Editing an antibody Fv against a Helicobacter protein

The target is phosphatidylinositol-4-phosphate 5-kinase from Helicobacter, possibly a single domain of it: MKEYYESGQLSRETLFENGKTNGVVKSYYKSGQLEEEVTYENDKVNGVRKEYYESGKLKYEAPQKNNRLNGVVKSYYKSGQLEYESPFENDKANGVRKEYYESGKLKKEILYEYDRTITRKEYDESGKLIKSQQNK

The starting Fv, numbered sequentially along each chain, is: VH: EVQLVQSGAEVKKPGSSVKVSCKASGGSLLGSFVSWVRQAPGQGLEWMGGIIPVFGRTNYAQKFQGRVTITADESTSTAYMELSSLRSEDTAVYYCARRDWSNYEVASWGQGTLVTVSS VL: NFMLTQPHSVSESPGKTVTISCTRSSGISRYYYVYWYQQRPGSAPTTVIYRNTERPSGVPDRFSGSIDSSSNSASLTISGLKTEDEADYYCQSYVRSSYGMVFGGGTKLTVL

Predicted structure:
Amino acid sequence: MKEYYESGQLSRETLFENGKTNGVVKSYYKSGQLEEEVTYENDKVNGVRKEYYESGKLKYEAPQKNNRLNGVVKSYYKSGQLEYESPFENDKANGVRKEYYESGKLKKEILYEYDRTITRKEYDESGKLIKSQQNK
Amino acid sequence: EVQLVQSGAEVKKPGSSVKVSCKASGGSLLGSFVSWVRQAPGQGLEWMGGIIPVFGRTNYAQKFQGRVTITADESTSTAYMELSSLRSEDTAVYYCARRDWSNYEVASWGQGTLVTVSS
Amino acid sequence: NFMLTQPHSVSESPGKTVTISCTRSSGISRYYYVYWYQQRPGSAPTTVIYRNTERPSGVPDRFSGSIDSSSNSASLTISGLKTEDEADYYCQSYVRSSYGMVFGGGTKLTVL
Repeated sequence: MKEYYESGQLSRETLFENGKTNGVVKSYYKSGQLEEEVTYENDKVNGVRKEYYESGKLKYEAPQKNNRLNGVVKSYYKSGQLEYESPFENDKANGVRKEYYESGKLKKEILYEYDRTITRKEYDESGKLIKSQQNK
Repeated sequence: EVQLVQSGAEVKKPGSSVKVSCKASGGSLLGSFVSWVRQAPGQGLEWMGGIIPVFGRTNYAQKFQGRVTITADESTSTAYMELSSLRSEDTAVYYCARRDWSNYEVASWGQGTLVTVSS
Repeated sequence: NFMLTQPHSVSESPGKTVTISCTRSSGISRYYYVYWYQQRPGSAPTTVIYRNTERPSGVPDRFSGSIDSSSNSASLTISGLKTEDEADYYCQSYVRSSYGMVFGGGTKLTVL
């Protein structure tokens, strides 16, 4: 099935099987550039959700299993530089989230245990530690 | 499930700002899409904007662009909405609402925060 | 980029069935997720239907949602109507990018 902007450009393609969303769903900017890809299995998201800047560069990717975040979520600056990476298990933050300045220098490092913040470290762009917190 | 608890009612003068908080109890907001929705007396629901805390990304309704700022603090599992240059027509109940960011599951609503703007 | 239109009010007797419509303006898709919220006076909205037809845990099965993609419309149906069902009901959909909420104008349900 296809959807269109009021101006006539293709905005979304959806695949259905037995009345359920099944296969790769693609969404587009008005320019025709790919905006988002999501893989469905029987109305449930299963695979890596990807979104793109209008330039065609990857904006973020989110691994999902049975609709839920499961794997390392990554986000990118418009430049293509990694902005952050954050591990999830069944929609819960679990593991070390790292955030970066556009220079590539570490900005934040946060340890999660199933959505609980365990430690947090924050750095300025020169690499100097400016915040450190440990929760029990 | 995750419950949303908002800050208390506020009375503000025209031209000032208000900052409303929305705290998730029993979990984190990182995997959420958090929206701010207001309701003027006797009126319907109006979306103001939202944040995806895992990405730190915001979107605002055009009507509020330039007056609204939405943020999140991961360490306290709290989202904030700040509305500046208040007018009498900004008198409303302000709600936060959350859903799982990636899968369009059921939404939860905060209890609402009455903001009264009077001279 | 679209509007949702609901009737201003509906009324029906206890035990009967009521249907509240939600029509999307000239739409580009018939497979669009619609949410339904119940709001009693002085209370926050609560979700009664999500993703067109799904009921959250704790919502009675006399609440049902449906879509008619040929008319770009959705419906909330409440069977076995009870006096506690008297409330405002809102439909809502997301803008295509998954971020913006668009609400219908709301429907006041009166149970006579």

All structures and binding outcomes here are computed predictions, not measurements.

The first candidate is heavy L30Y, in CDR-H1, where the leucine rests against target F88 and Y112. The edit is predicted to impair binding, so the starting design stays. The tyrosine cannot be placed reliably, which leaves the cause uncertain, but its larger, more polar ring may fit this aromatic patch poorly.

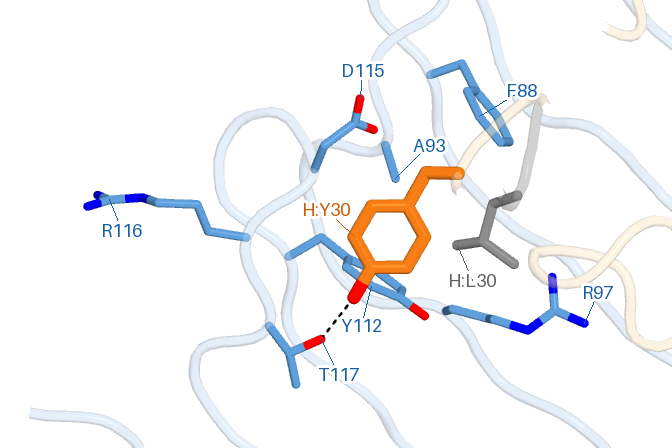
Heavy L30Y near target F88, A93, R97 and Y112, with the old side chain gray, the new one orange and target residues blue. In every panel, a dashed line is a polar contact in that particular model; only those that persist from model to model count as bonds in the text.

Next comes heavy P53V/light S97P. The CDR-H2 proline grazes target R97, and the CDR-L3 serine grazes target E35. Computed binding goes up, and both edits are kept. Heavy V53 has no lasting contact, while light P97 brushes target E36 and R49. Proline restricts the backbone, so loop shape may be responsible, though neither edit can be credited alone.

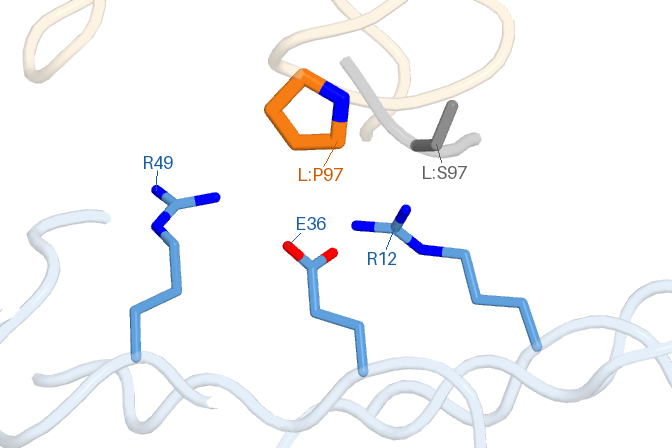
An overlay of light S97P near target R12, E36 and R49.

Heavy A107G removes a methyl group from a CDR-H3 residue with no stable target contact. The candidate is predicted to bind more tightly and becomes the best design so far. The glycine makes no stable contact either, but the Fv shifts. Heavy I52 meets target Y60, heavy F55 meets target K74, and heavy W101 trades contact with target L69 for a backbone hydrogen bond to target R49. Light R24 loses its salt bridge to target E3. A more flexible loop base may permit this reseating.

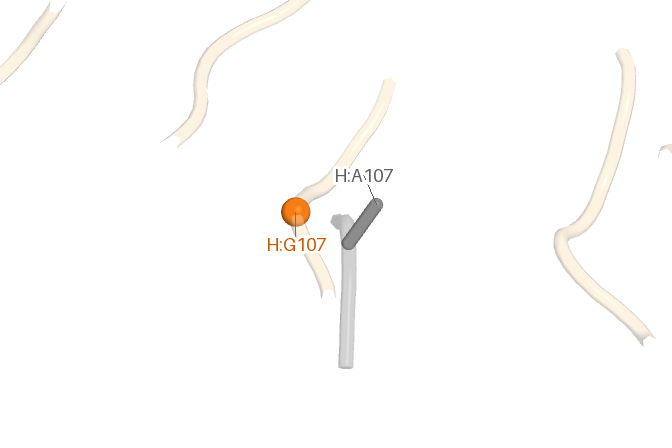
Heavy A107G, with no target residue close enough to draw.

Heavy G56D replaces a CDR-H2 glycine that does not engage the target. It outperforms the best design so far in silico and is carried forward. The aspartate only skims target Y84, so the benefit is probably indirect. Heavy L30 gains packing against target F88, heavy E105 pairs with target K44, and light R30 hydrogen-bonds to target Y5, although heavy F55 and light Y31 give up some contacts.

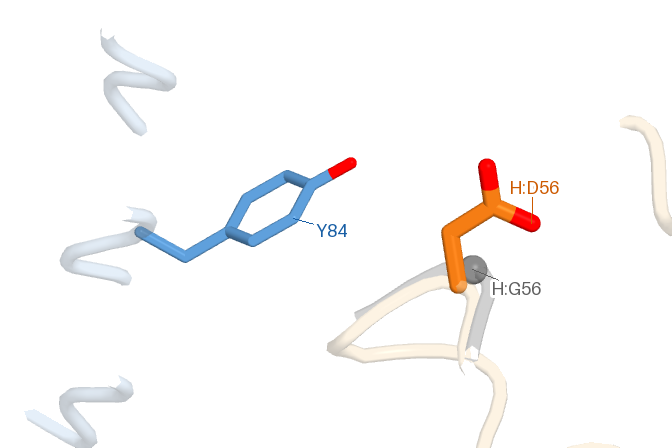
Heavy G56D beside target Y84.

Light V95E puts a charge in CDR-L3, where the valine has no regular partner on the target. Computed binding is essentially unchanged, and the edit is dropped. The glutamate finds no partner either, which probably explains the indifference.

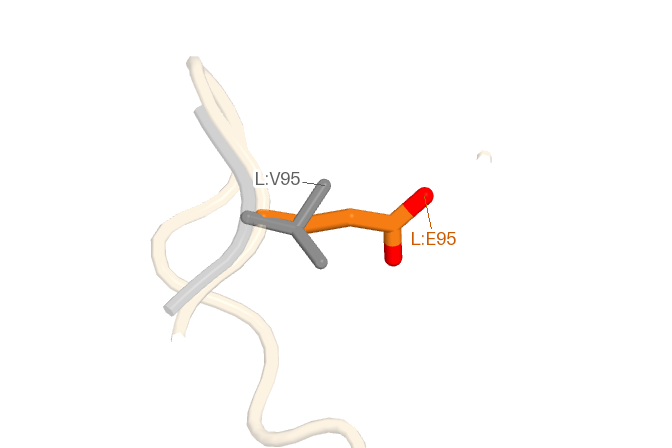
Light V95E, with no target residue within drawing range.

Heavy S28K alters a CDR-H1 serine lying against target D115. The candidate is expected to bind about as well as before, and serine stays. The lysine forms a salt bridge with target D115 but also approaches the positive target K92, while light I28 and R30 lose contacts. These gains and costs may cancel.

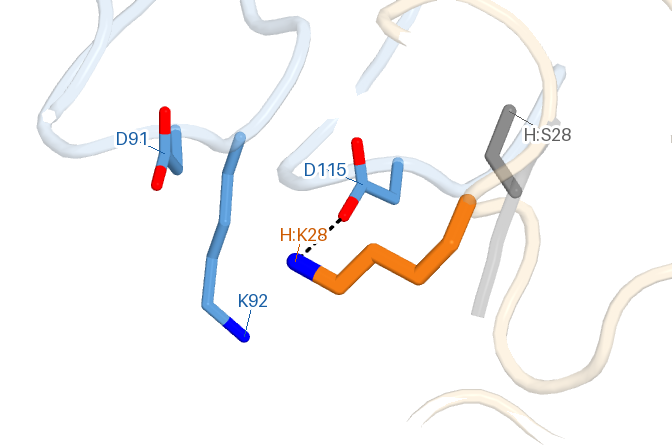
Heavy S28K among target D91, K92 and D115.

In heavy D100L/light Y94F, the CDR-H3 aspartate sits near the like-charged target D91, and the CDR-L3 tyrosine has no stable target contact. Predicted binding stays about level, so neither edit is kept. Heavy L100 leans on target D91, and light F94 remains uninvolved. Any relief from repulsion may be offset by the contacts lost between heavy F55, S102 and E105 and target K74, Q64 and K44, respectively.

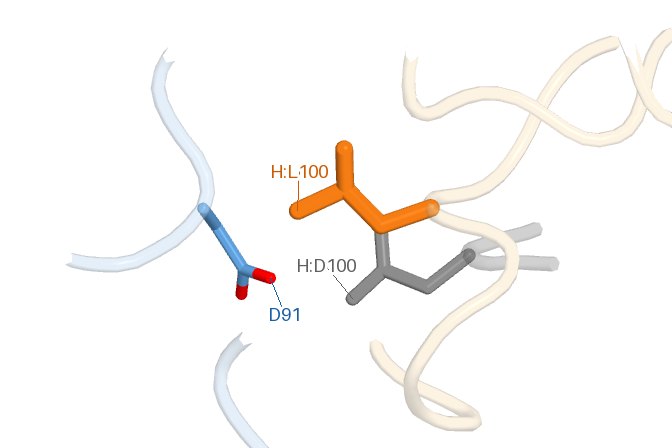
Heavy D100L beside target D91.

Another candidate combines heavy I52W/R57V/N103L with light G27Y. Heavy I52 and R57 both lie against target Y60, and the arginine also hydrogen-bonds to target Y53, Y60 and the Y76 backbone and pairs with target E83. Heavy N103 hydrogen-bonds to the backbone of target N67, and light G27 grazes target E6. Computed binding goes down sharply, and the set is discarded. In a shifted pose, heavy V57 merely brushes target K59, and the other new residues make no lasting contact. Losing the arginine's polar network is a plausible cause, but the effects cannot be separated.

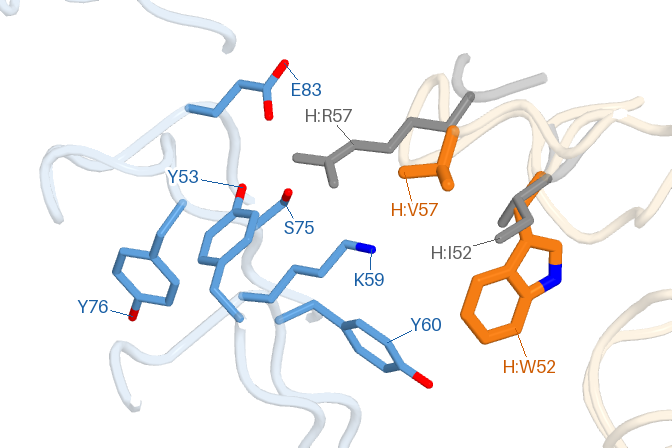
Heavy I52W/R57V near target Y53, K59, Y60, Y76 and E83.

Light R96Y replaces a CDR-L3 arginine that forms salt bridges with target E35, E36 and E51, despite the nearby target R49. This candidate is expected to be a weaker binder, so arginine is retained. The tyrosine has no stable contact, and heavy S102 and light I28 lose interactions too. The acidic cluster appears to favor a positive side chain over a neutral ring.

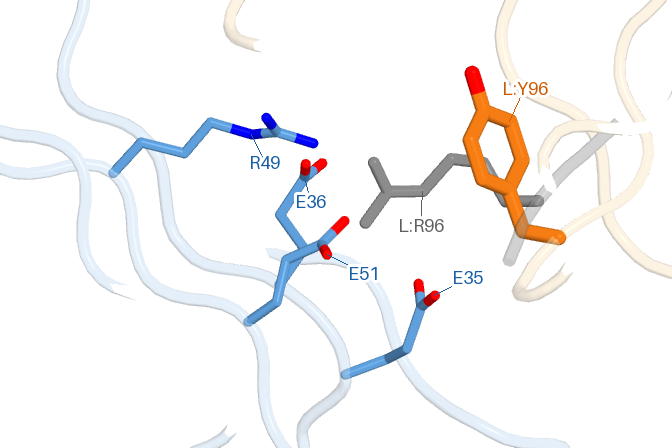
Light R96Y among target E35, E36, R49 and E51.

Light I28S/Y31L/E54N/G100P spans all the light-chain CDRs. Light I28 lies against target Y4 and Y5 and shares a backbone hydrogen bond with target E6, while light Y31 skims target E3 and R12. Light E54 pairs with target K20 but sits near the acidic target D43, and light G100 has no regular contact. The set is predicted to improve binding and is adopted.

The new residues touch the target faintly at most. The pose moves, however, adding hydrogen bonds from heavy S28, E74 and N103 to target D115, Y112 and Q64, respectively, while others, including heavy R57 to target Y53, disappear. Reseating or reduced repulsion at target D43 may contribute, but no edit is isolated.

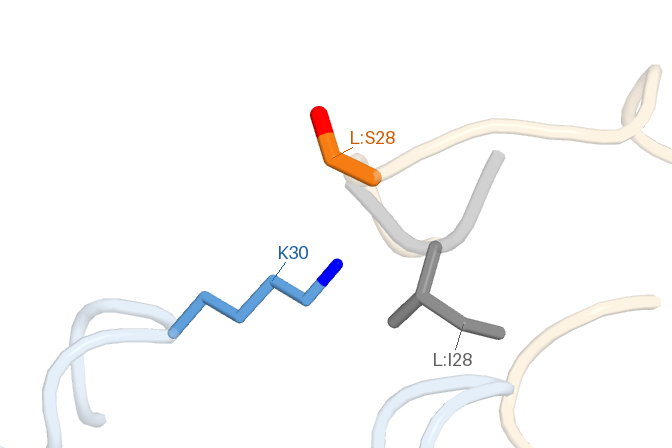
An overlay of light I28S near target K30.

Heavy F55R changes a CDR-H2 phenylalanine nestled among target Y60, V73, K74, S75 and Y84. The candidate is predicted to bind much more weakly and is set aside. No dependable placement emerges for the arginine. A positive charge probably suits this largely nonpolar pocket far less than an aromatic ring does.

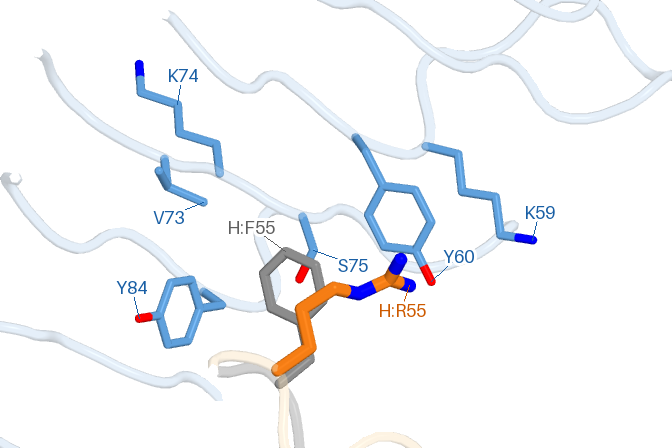
An overlay of heavy F55R among target K59, Y60, V73, K74, S75 and Y84.

Light S29N modestly enlarges a CDR-L1 residue that just reaches target Y5. It underperforms the best design so far by a wide margin in silico, and serine stays. The asparagine also just reaches target Y5, so local contacts do not explain the result. The recently gained hydrogen bonds of heavy S28, E74 and N103 vanish, suggesting an effect on how the whole Fv sits.

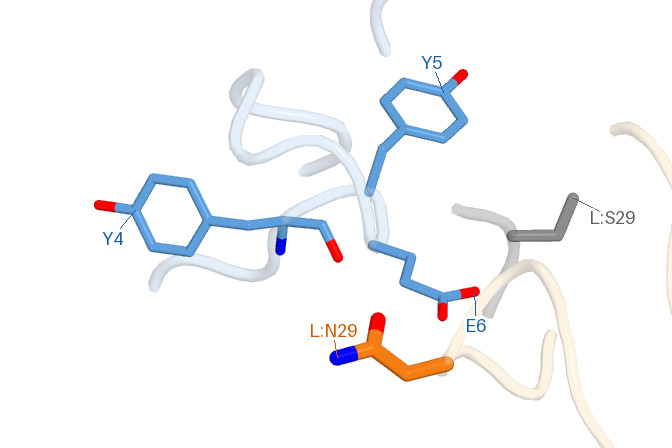
An overlay of light S29N near target Y4, Y5 and E6.

Heavy L30F/I52W enlarges the leucine against target F88 and Y112 and the isoleucine that now only grazes target Y60. The pair is predicted to impair binding severely and is not kept. Heavy F30 retains the leucine's partners and adds target A93, but heavy W52 makes no stable contact. The pose shifts, and heavy F55 loses target K74 and S75. Heavy I52W has now accompanied two large predicted losses, so its bulk is suspect, though it is never tested alone.

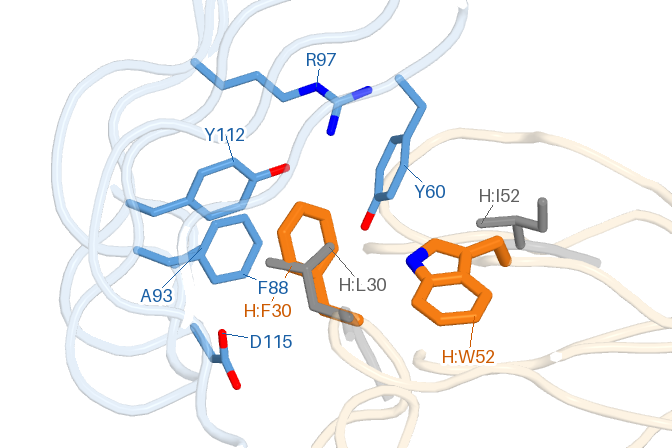
Heavy L30F/I52W near target Y60, F88, A93 and Y112.

Heavy F55M/Y104L replaces the phenylalanine in the pocket around target Y60 and Y84, along with a CDR-H3 tyrosine that hydrogen-bonds to target E36. Computed binding falls steeply, and both rings are retained. Heavy M55 reaches only target Y60 and Y84, heavy L104 has no lasting contact, and in the shifted pose heavy R57 leaves target Y60 and pairs with target E51. Poorer pocket filling and the lost hydrogen bond may both matter.

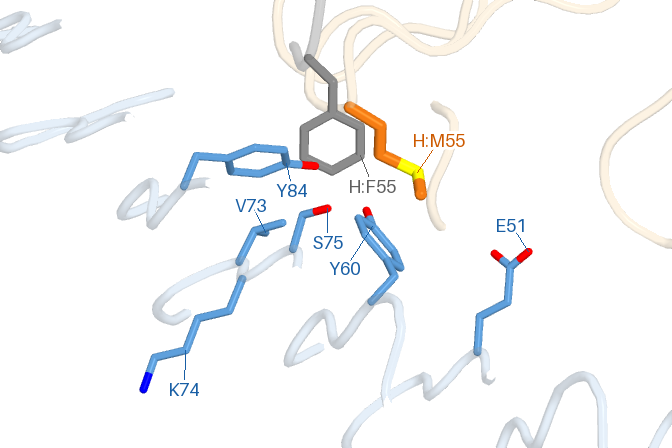
Heavy F55M among target E51, Y60, V73, K74, S75 and Y84.

Light S28I/Y32K edits CDR-L1, where the serine brushes target Y5 and K30 and the tyrosine hydrogen-bonds to target S27 and E36. The candidate is expected to be a far weaker binder and is dropped. Light I28 does not recover its earlier contacts, light K32 lies against target R12, and heavy Y104 also loses its bond to target E36. Trading the tyrosine's hydrogen bonds for a positive charge beside an arginine is a likely cost, though the isoleucine may contribute.

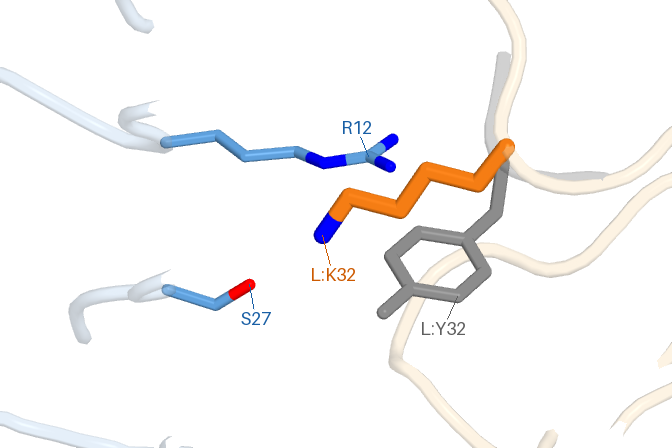
An overlay of light Y32K near target R12 and S27.

The best design overall carries heavy P53V/G56D/A107G and light I28S/Y31L/E54N/S97P/G100P. Its interface is confidently modelled, and it is predicted to bind far more tightly than the start. Its sequence is: VH: EVQLVQSGAEVKKPGSSVKVSCKASGGSLLGSFVSWVRQAPGQGLEWMGGIIVVFDRTNYAQKFQGRVTITADESTSTAYMELSSLRSEDTAVYYCARRDWSNYEVGSWGQGTLVTVSS VL: NFMLTQPHSVSESPGKTVTISCTRSSGSSRLYYVYWYQQRPGSAPTTVIYRNTNRPSGVPDRFSGSIDSSSNSASLTISGLKTEDEADYYCQSYVRPSYPMVFGGGTKLTVL

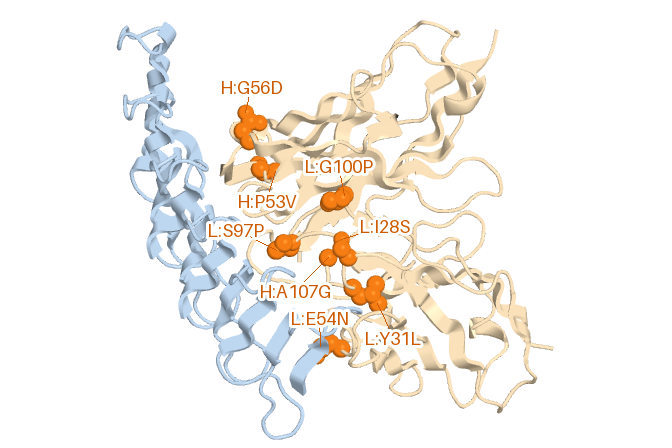
The whole final complex, with the target pale blue, the binder pale orange and side chains that differ from the start as orange spheres.

Against this target, the predictions favor nonpolar heavy-chain side chains on the aromatic strand surface: phenylalanine at heavy 55 among target Y60, V73 and Y84, and leucine at heavy 30 against target F88 and Y112. Heavy W101, never edited, adds packing on target Y60, A62 and V73. The acidic patch around target E35 favors arginine at light 96. Heavy R57, pairing with target E83, and heavy Y104 and light Y32, hydrogen-bonding to target E36, also look worth preserving, although that evidence comes from combined edits.

The predicted gains come with new residues that initially touch the target little, such as glycine at heavy 107 and aspartate at heavy 56, and that probably adjust how the main contacts sit. The predictions disfavor arginine at heavy 55, tyrosine at heavy 30 or light 96, asparagine in place of light S29 and, less certainly, tryptophan at heavy 52. They favor keeping the nonpolar anchors and the partners of the target's glutamates while tuning the loops around them.